Changing a nanobody one residue at a time against the secG PH domain

The target was the PH domain of the ankyrin repeat, PH and SEC7 domain containing protein secG from Dictyostelium discoideum.

Target sequence: HVEKKGWLTKQGGRIKTWKKRWFILTANCLLYYKTPQDHEPCGIIPLENVVVTIDPQKKFCFMLHSSQEQMKACKLNSDGTLVQANHAAYFIAAANMAEMDSWVQSIKSNIH

Starting nanobody, numbered sequentially along the chain: QVQLVESGGGLVQAGGSLRLSCAASGRTSRILAMGWFRQAPGKEREFVAAILVAIDGPYYADSVKGRFTISRDNAKNTVYLQMNSLKPEDTAVYYCAAQDFDNAGSPRKDADYYWGQGTQVTVSS

In silico complex, binder last:
Amino acid sequence: HVEKKGWLTKQGGRIKTWKKRWFILTANCLLYYKTPQDHEPCGIIPLENVVVTIDPQKKFCFMLHSSQEQMKACKLNSDGTLVQANHAAYFIAAANMAEMDSWVQSIKSNIH
Amino acid sequence: QVQLVESGGGLVQAGGSLRLSCAASGRTSRILAMGWFRQAPGKEREFVAAILVAIDGPYYADSVKGRFTISRDNAKNTVYLQMNSLKPEDTAVYYCAAQDFDNAGSPRKDADYYWGQGTQVTVSS
């Protein structure tokens, strides 16, 4: 069910600093957490209509964005509703080229 | 394009248990979350429990934590709500609900979910 997991660095949504996040790739979603032990994810990224591109802005960085208009990313609200996360795109960096390539390939293979 | 069918409701004495089931059919491969809401007479519908399908991660309203357990059978696209230590305050119509890629994050409340028909749970003192 979990196809890939590991630490990556992600640019924040509202505050544009780079933060370490624990990422989990499943068959149709990419999820990220502050720590592997957290029960609640920071975000849930359904992979439908997602495009992955290499970003030269930062070493070993890739961008997730929508082929449509806006990224359909969610977080779980306390009333049981998945609510829209307010990201136009996600900028994610790995520790090295091999790790970036591995993540990009795995994510692309799960895009529907 | 998802249909939800609840079962397992009924009458039970306080302190008793019931297990609700909700079977999903149709375009189930894009479901992101499944769960339960309830509505007592004269009250607004309230969240009870949900599962994030991608990780089978359960979430509960504070009023039911420790008493109710939500689980999912992936092979059958079915979620269960095991309700233990039932109280008269749990009396309500229980609705199965699901969100998929299309309706998750919608600003419209009613458009956020696929809904089942509801099943009555009555807890007598």

All structures and effects on binding described here were inferred by computation, and none was measured.

Candidate 1. Grafting Gly105→Val onto CDR3 of the starting nanobody, the initial baseline, was predicted to loosen its grip on the target. Neither version could be placed reliably on the target, so contacts could not explain the result. Glycine permits backbone shapes that a branched valine resists, which may have mattered in this loop. Gly105 stayed.

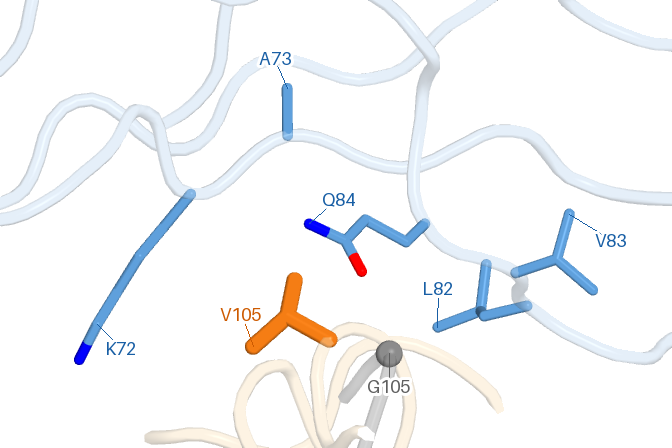
Gly105→Val, with the old side chain in gray, the new one in orange, and target residues including Lys72, Leu82 and Gln84 in blue. Throughout, dashed lines are the polar contacts of just the one model drawn; a bond that most other predictions lack is treated as absent in the text.

Candidate 2. Against the target, the CDR2 variant Tyr59→Thr was predicted to perform worse than the baseline. Threonine kept a hydroxyl group but gave up the reach and broad surface of the aromatic ring. With no dependable binding arrangement for either design, the setback could not be traced to a contact. Tyr59 was retained.

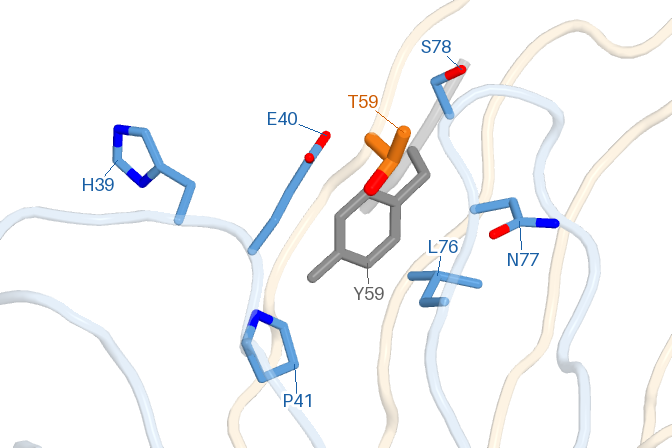
Tyr59→Thr, shown with target residues including His39, Glu40 and Leu76.

Candidate 3. The modelled complex between the target and the binder bearing Ala104→Leu in CDR3 was likely far tighter than with the baseline. The alanine version had no well-defined position on the target, whereas the leucine settled against target Lys72, Cys74 and Leu82. Cysteine, leucine and the hydrocarbon stem of lysine offer a largely nonpolar surface, and the longer side chain plausibly anchored the loop there. This candidate became the baseline.

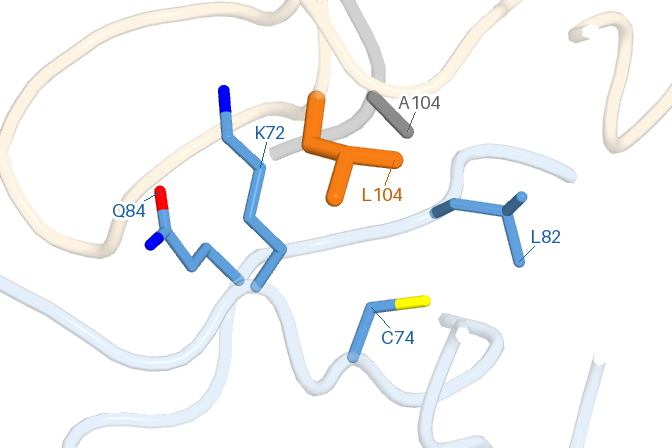
Ala104→Leu, shown with target Lys72, Cys74, Leu82 and Gln84.

Candidate 4. Introducing Arg30→Ser into CDR1 of the baseline greatly weakened its predicted grip. Arg30 had formed a salt bridge with Glu48 in a target loop, but the short, neutral serine found no lasting partner. Binder Phe101 also lost its packing against that glutamate, suggesting that the charge pair had helped hold CDR3 in place as well. The arginine was kept.

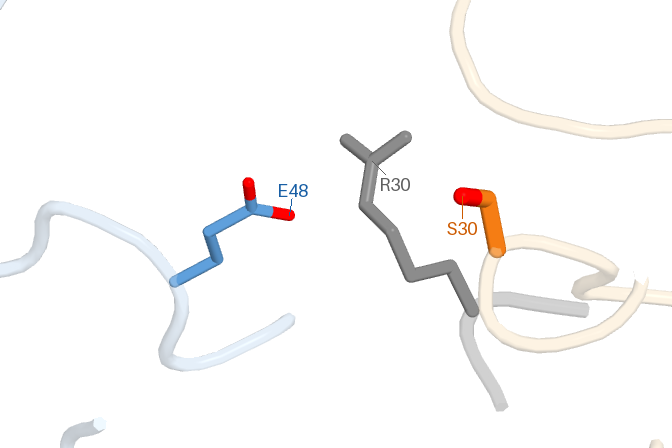
Arg30→Ser, shown with target Glu48.

Candidate 5. The CDR1 variant Ala33→Leu performed far better against the target than the baseline in the predictions. Alanine had reached only target Leu82, while leucine kept that contact and extended to target Leu76 and Thr81. It probably covered more of the nonpolar strand surface beside the patch occupied by binder Leu104. The design carrying both Leu33 and Leu104 became the baseline.

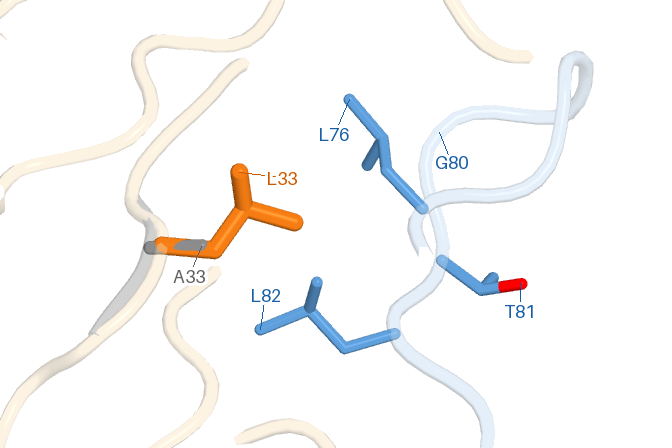
Ala33→Leu, shown with target Leu76, Gly80, Thr81 and Leu82.

Candidate 6. With Gly57→Tyr in CDR2, the complex was expected to be much looser than with the baseline. Glycine had made no persistent contact, and the tyrosine both hydrogen-bonded to target His39 and lay against it. However, binder Pro58 lost its backbone hydrogen bond to that histidine, binder Tyr59 stopped packing against it, and binder Phe101 left target Lys72. The new ring appeared to displace more useful interactions than it supplied, and the change was dropped.

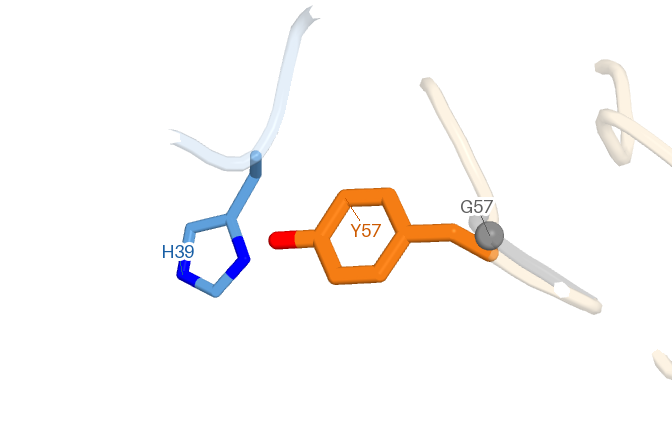
Gly57→Tyr, shown with target His39.

Candidate 7. Grafting Leu32→Val onto CDR1 of the baseline sharply loosened its computed hold on the target. Leu32 had rested against target Pro46 and Leu82, and with valine the binder could no longer be positioned with confidence. Although both side chains are hydrophobic, valine is shorter and branches closer to the backbone, so it may have been unable to bridge those residues. Leu32 remained.

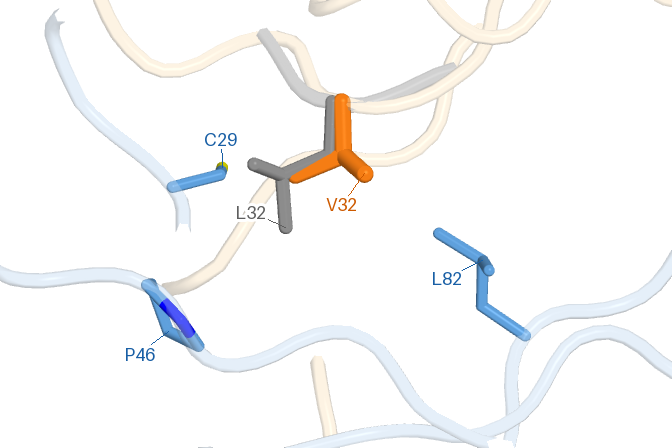
Leu32→Val, shown with target Cys29, Pro46 and Leu82.

Candidate 8. Against the target, the CDR3 variant Gln99→Arg was predicted to fare far worse than the baseline. Both residues packed against target Leu82 and hydrogen-bonded to its backbone, so the differences lay elsewhere. Binder Phe101 gained target Cys29 but lost target Glu48 and Lys72, while binder Leu32 came away from target Pro46. Accommodating the longer, charged arginine seemed to have shifted other parts of the interface. Gln99 was kept.

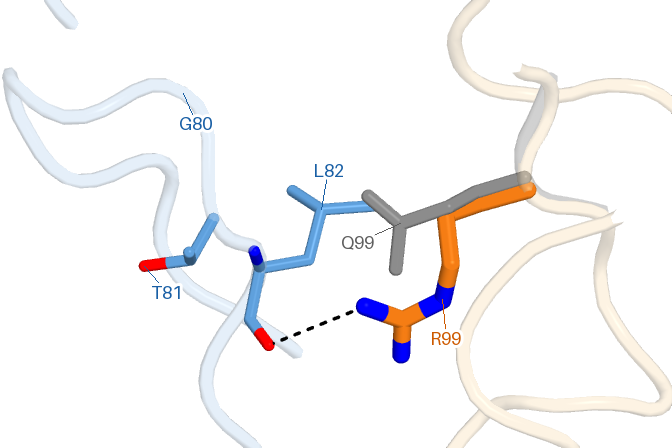
Gln99→Arg, shown with target Gly80, Thr81 and Leu82.

Candidate 9. The modelled complex with the binder bearing Lys109→Gly in CDR3 was likely about as tight as with the baseline. Neither residue engaged the target consistently. Binder Pro107 gained packing against target Val83, as did binder Ala111 against target Thr81, but these additions brought no clear benefit. Perhaps the extra flexibility of glycine offset them. The baseline kept Lys109.

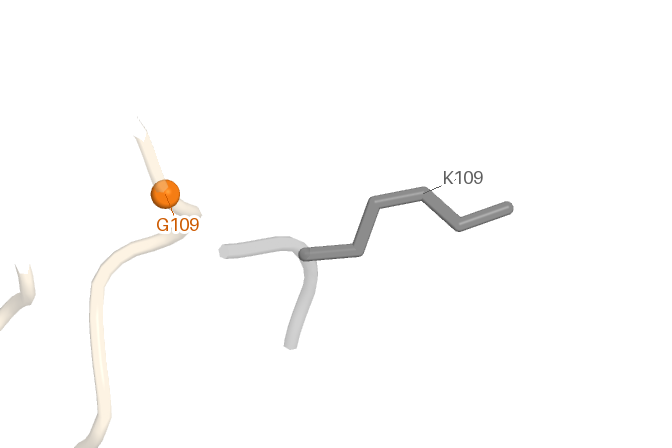
Lys109→Gly, with the old binder overlaid on the new pose and no target residue near enough to draw.

Candidate 10. Placing Asp100→Thr in CDR3 of the baseline loosened its predicted grip. Neither aspartate nor threonine held a stable contact with the target, so the interface offered no direct explanation. An effect on loop shape between binder Gln99 and Phe101 was one possibility. The change was not carried forward.

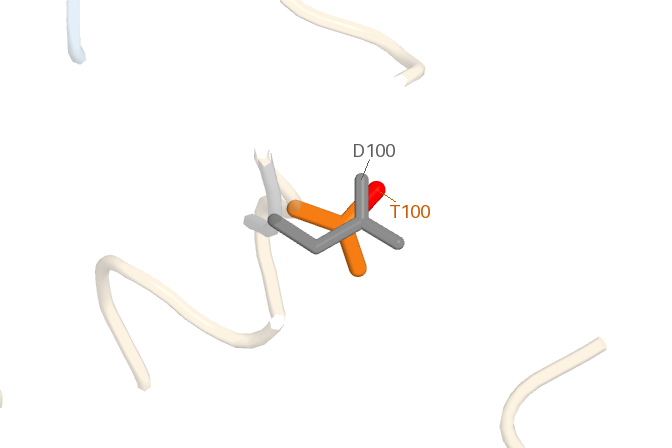
Asp100→Thr, with no target residue close enough to appear.

Candidate 11. The CDR2 variant Leu52→Met was computed to perform far worse against the target than the baseline. Leu52 had sat against Ile44 on a target strand, whereas the methionine version had no trustworthy binding arrangement. Methionine is similarly nonpolar but unbranched and more flexible, so the compact shape of leucine may have been what suited this spot. Leu52 stayed.

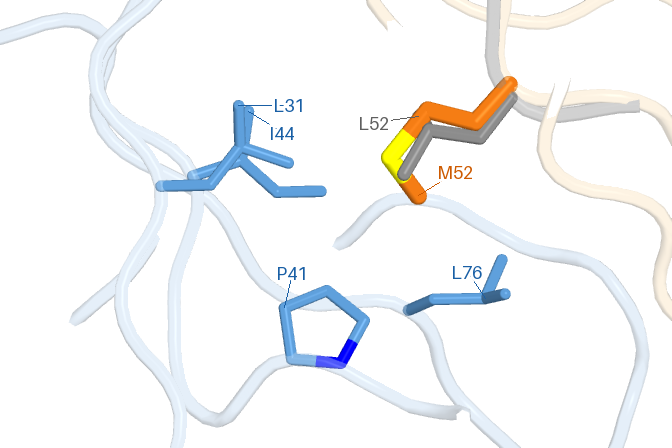
Leu52→Met, shown with target Leu31, Pro41, Ile44 and Leu76.

Candidate 12. The complex formed with Asp102→Trp in CDR3 was predicted to be about as tight as the baseline complex. Aspartate had only grazed target Lys72, and tryptophan formed a hydrogen bond to it through the binder backbone. The large ring itself gained no packing, which may explain why so different a side chain had so little effect. Asp102 was retained.

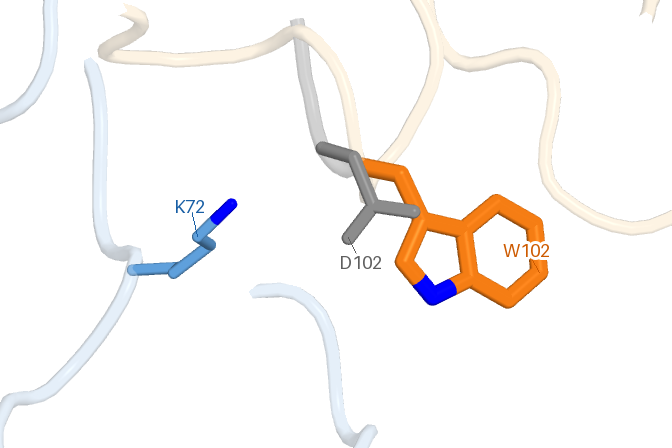
Asp102→Trp, shown with target Lys72.

Candidate 13. Grafting Ser29→Arg onto CDR1 of the baseline left its expected grip essentially unchanged. Both serine and arginine merely brushed target Asn28. Unlike the adjacent binder Arg30, the new arginine formed no salt bridge, suggesting that positive charge in this loop needed a well-placed partner to be useful. Ser29 remained.

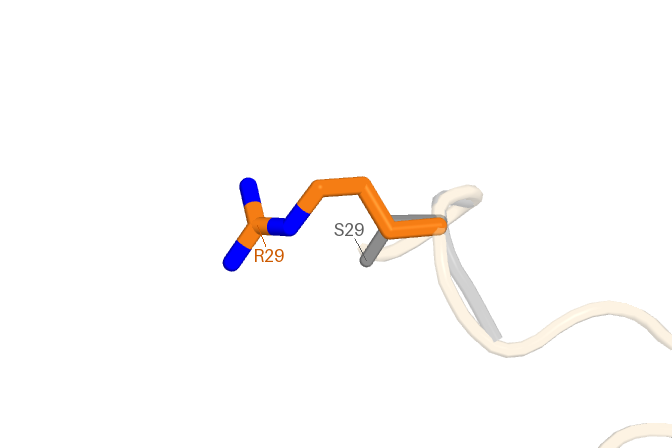
Ser29→Arg, with no target residue within drawing range.

Candidate 14. Against the target, the CDR1 variant Leu33→Phe was predicted to perform much worse than the baseline. Phenylalanine still met target Leu76 and Leu82 but exchanged target Thr81 for Gly80, and the neighbouring binder Leu32 lost its contact with target Leu82. Together with the earlier alanine, this suggested a preferred size and shape: alanine reached too little, the rigid ring crowded the site, and leucine fitted between them. Leu33 was kept.

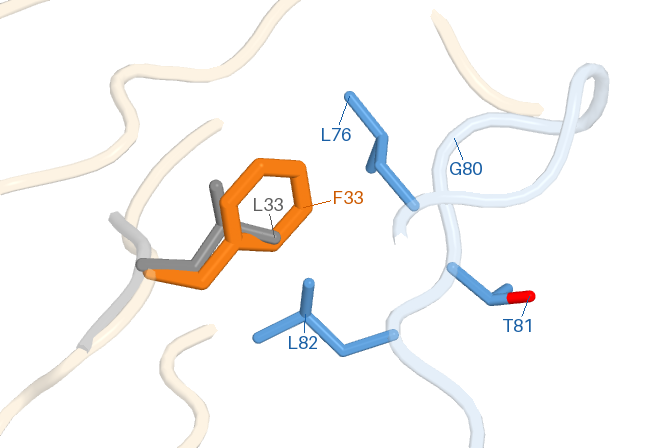
Leu33→Phe, shown with target Leu76, Gly80, Thr81 and Leu82.

Candidate 15. The modelled complex with the binder bearing Pro58→Tyr in CDR2 was likely far looser than with the baseline. The backbone hydrogen bond from this position to target His39 survived, but binder Leu32 no longer lay against target Pro46. Replacing a rigid proline with a bulky residue may have altered how the binder sat, although the contacts only partly explained so large a decline. Pro58 stayed.

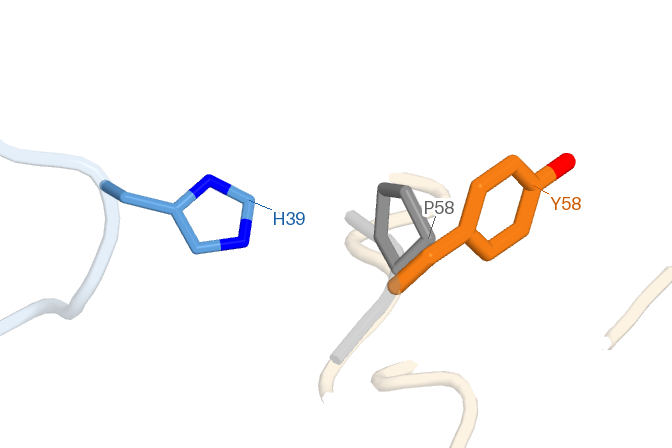
Pro58→Tyr, shown with target His39.

Candidate 16. Introducing Ala54→Gly into CDR2 of the baseline was predicted to weaken its hold severely. Alanine had nestled against target Cys29 while its backbone hydrogen-bonded to target His1. With glycine, no reliable placement on the target emerged. Removing the methyl group probably cost both a snug nonpolar contact and some restraint on the backbone. The change was discarded.

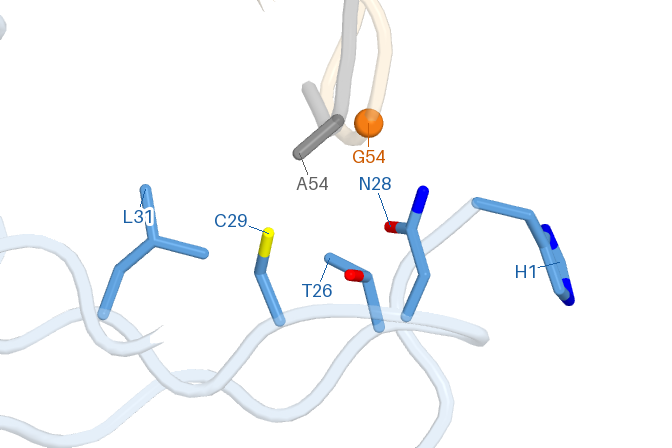
Ala54→Gly, shown with target residues including His1, Cys29 and Leu31.

Candidate 17. The CDR2 variant Ile55→Gln performed far worse against the target than the baseline in the predictions. Isoleucine had packed against target Leu31, and glutamine instead hydrogen-bonded to target Tyr33. Binder Leu52 gained contact with target Pro41, but binder Ala54 lost target Cys29 and binder Phe101 lost target Lys72. The new polar bond apparently could not repay the lost packing. Ile55 was retained.

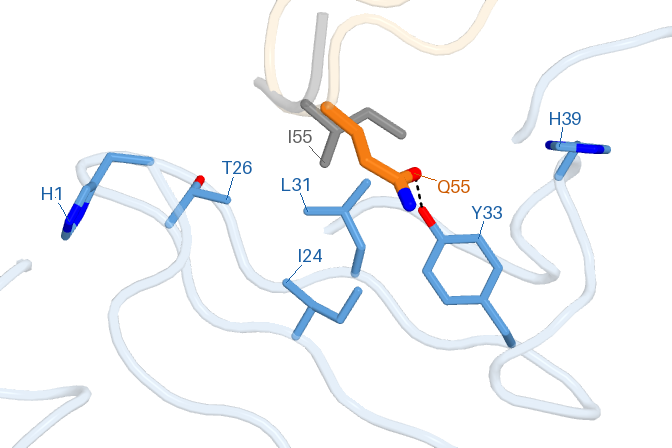
Ile55→Gln, shown with target residues including Leu31, Tyr33 and His39.

The best design overall was candidate 5, which carried Ala33→Leu and Ala104→Leu. It was predicted to bind far better than the starting nanobody, and its interface was modelled with moderate confidence.

Final sequence: QVQLVESGGGLVQAGGSLRLSCAASGRTSRILLMGWFRQAPGKEREFVAAILVAIDGPYYADSVKGRFTISRDNAKNTVYLQMNSLKPEDTAVYYCAAQDFDNLGSPRKDADYYWGQGTQVTVSS

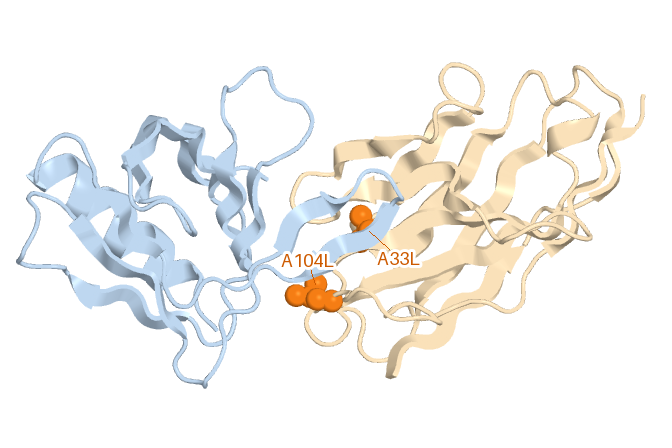
The whole final complex, with the target in pale blue, the binder in pale orange, and the side chains from Ala33→Leu and Ala104→Leu as orange spheres.

For this target, the predictions favored closely fitted nonpolar side chains around target Leu82, supplied by leucines at binder positions 32, 33 and 104. In CDR2 they favored Leu52 against target Ile44, a small Ala54 against target Cys29, and a hydrophobic Ile55 against target Leu31. Near target His39, they preferred binder Gly57 and Pro58 beside an aromatic Tyr59.

The favored polar contacts included a positive binder Arg30 paired with target Glu48 and a neutral binder Gln99 bonded to the backbone of target Leu82. In the final model, binder Gly105 also formed backbone-to-backbone hydrogen bonds with target Leu82 and Gln84. Aromatic binder residues completed the interface, though none of these was varied: Phe101 met target Pro46, Glu48 and Lys72, framework Phe47 met target Asp79 and Gly80, and Tyr113 met target Gly80 and Thr81.

The predictions argued against shortening the side chains at binder positions 30, 32 and 54, putting aromatic rings at 33, 57 or 58, and using methionine at 52, glutamine at 55 or arginine at 99. Threonine was disfavored at 59 and 100, while the changes tried at 29, 102 and 109 made little difference. Overall, they favored extending nonpolar contact where it left the neighbouring interactions intact.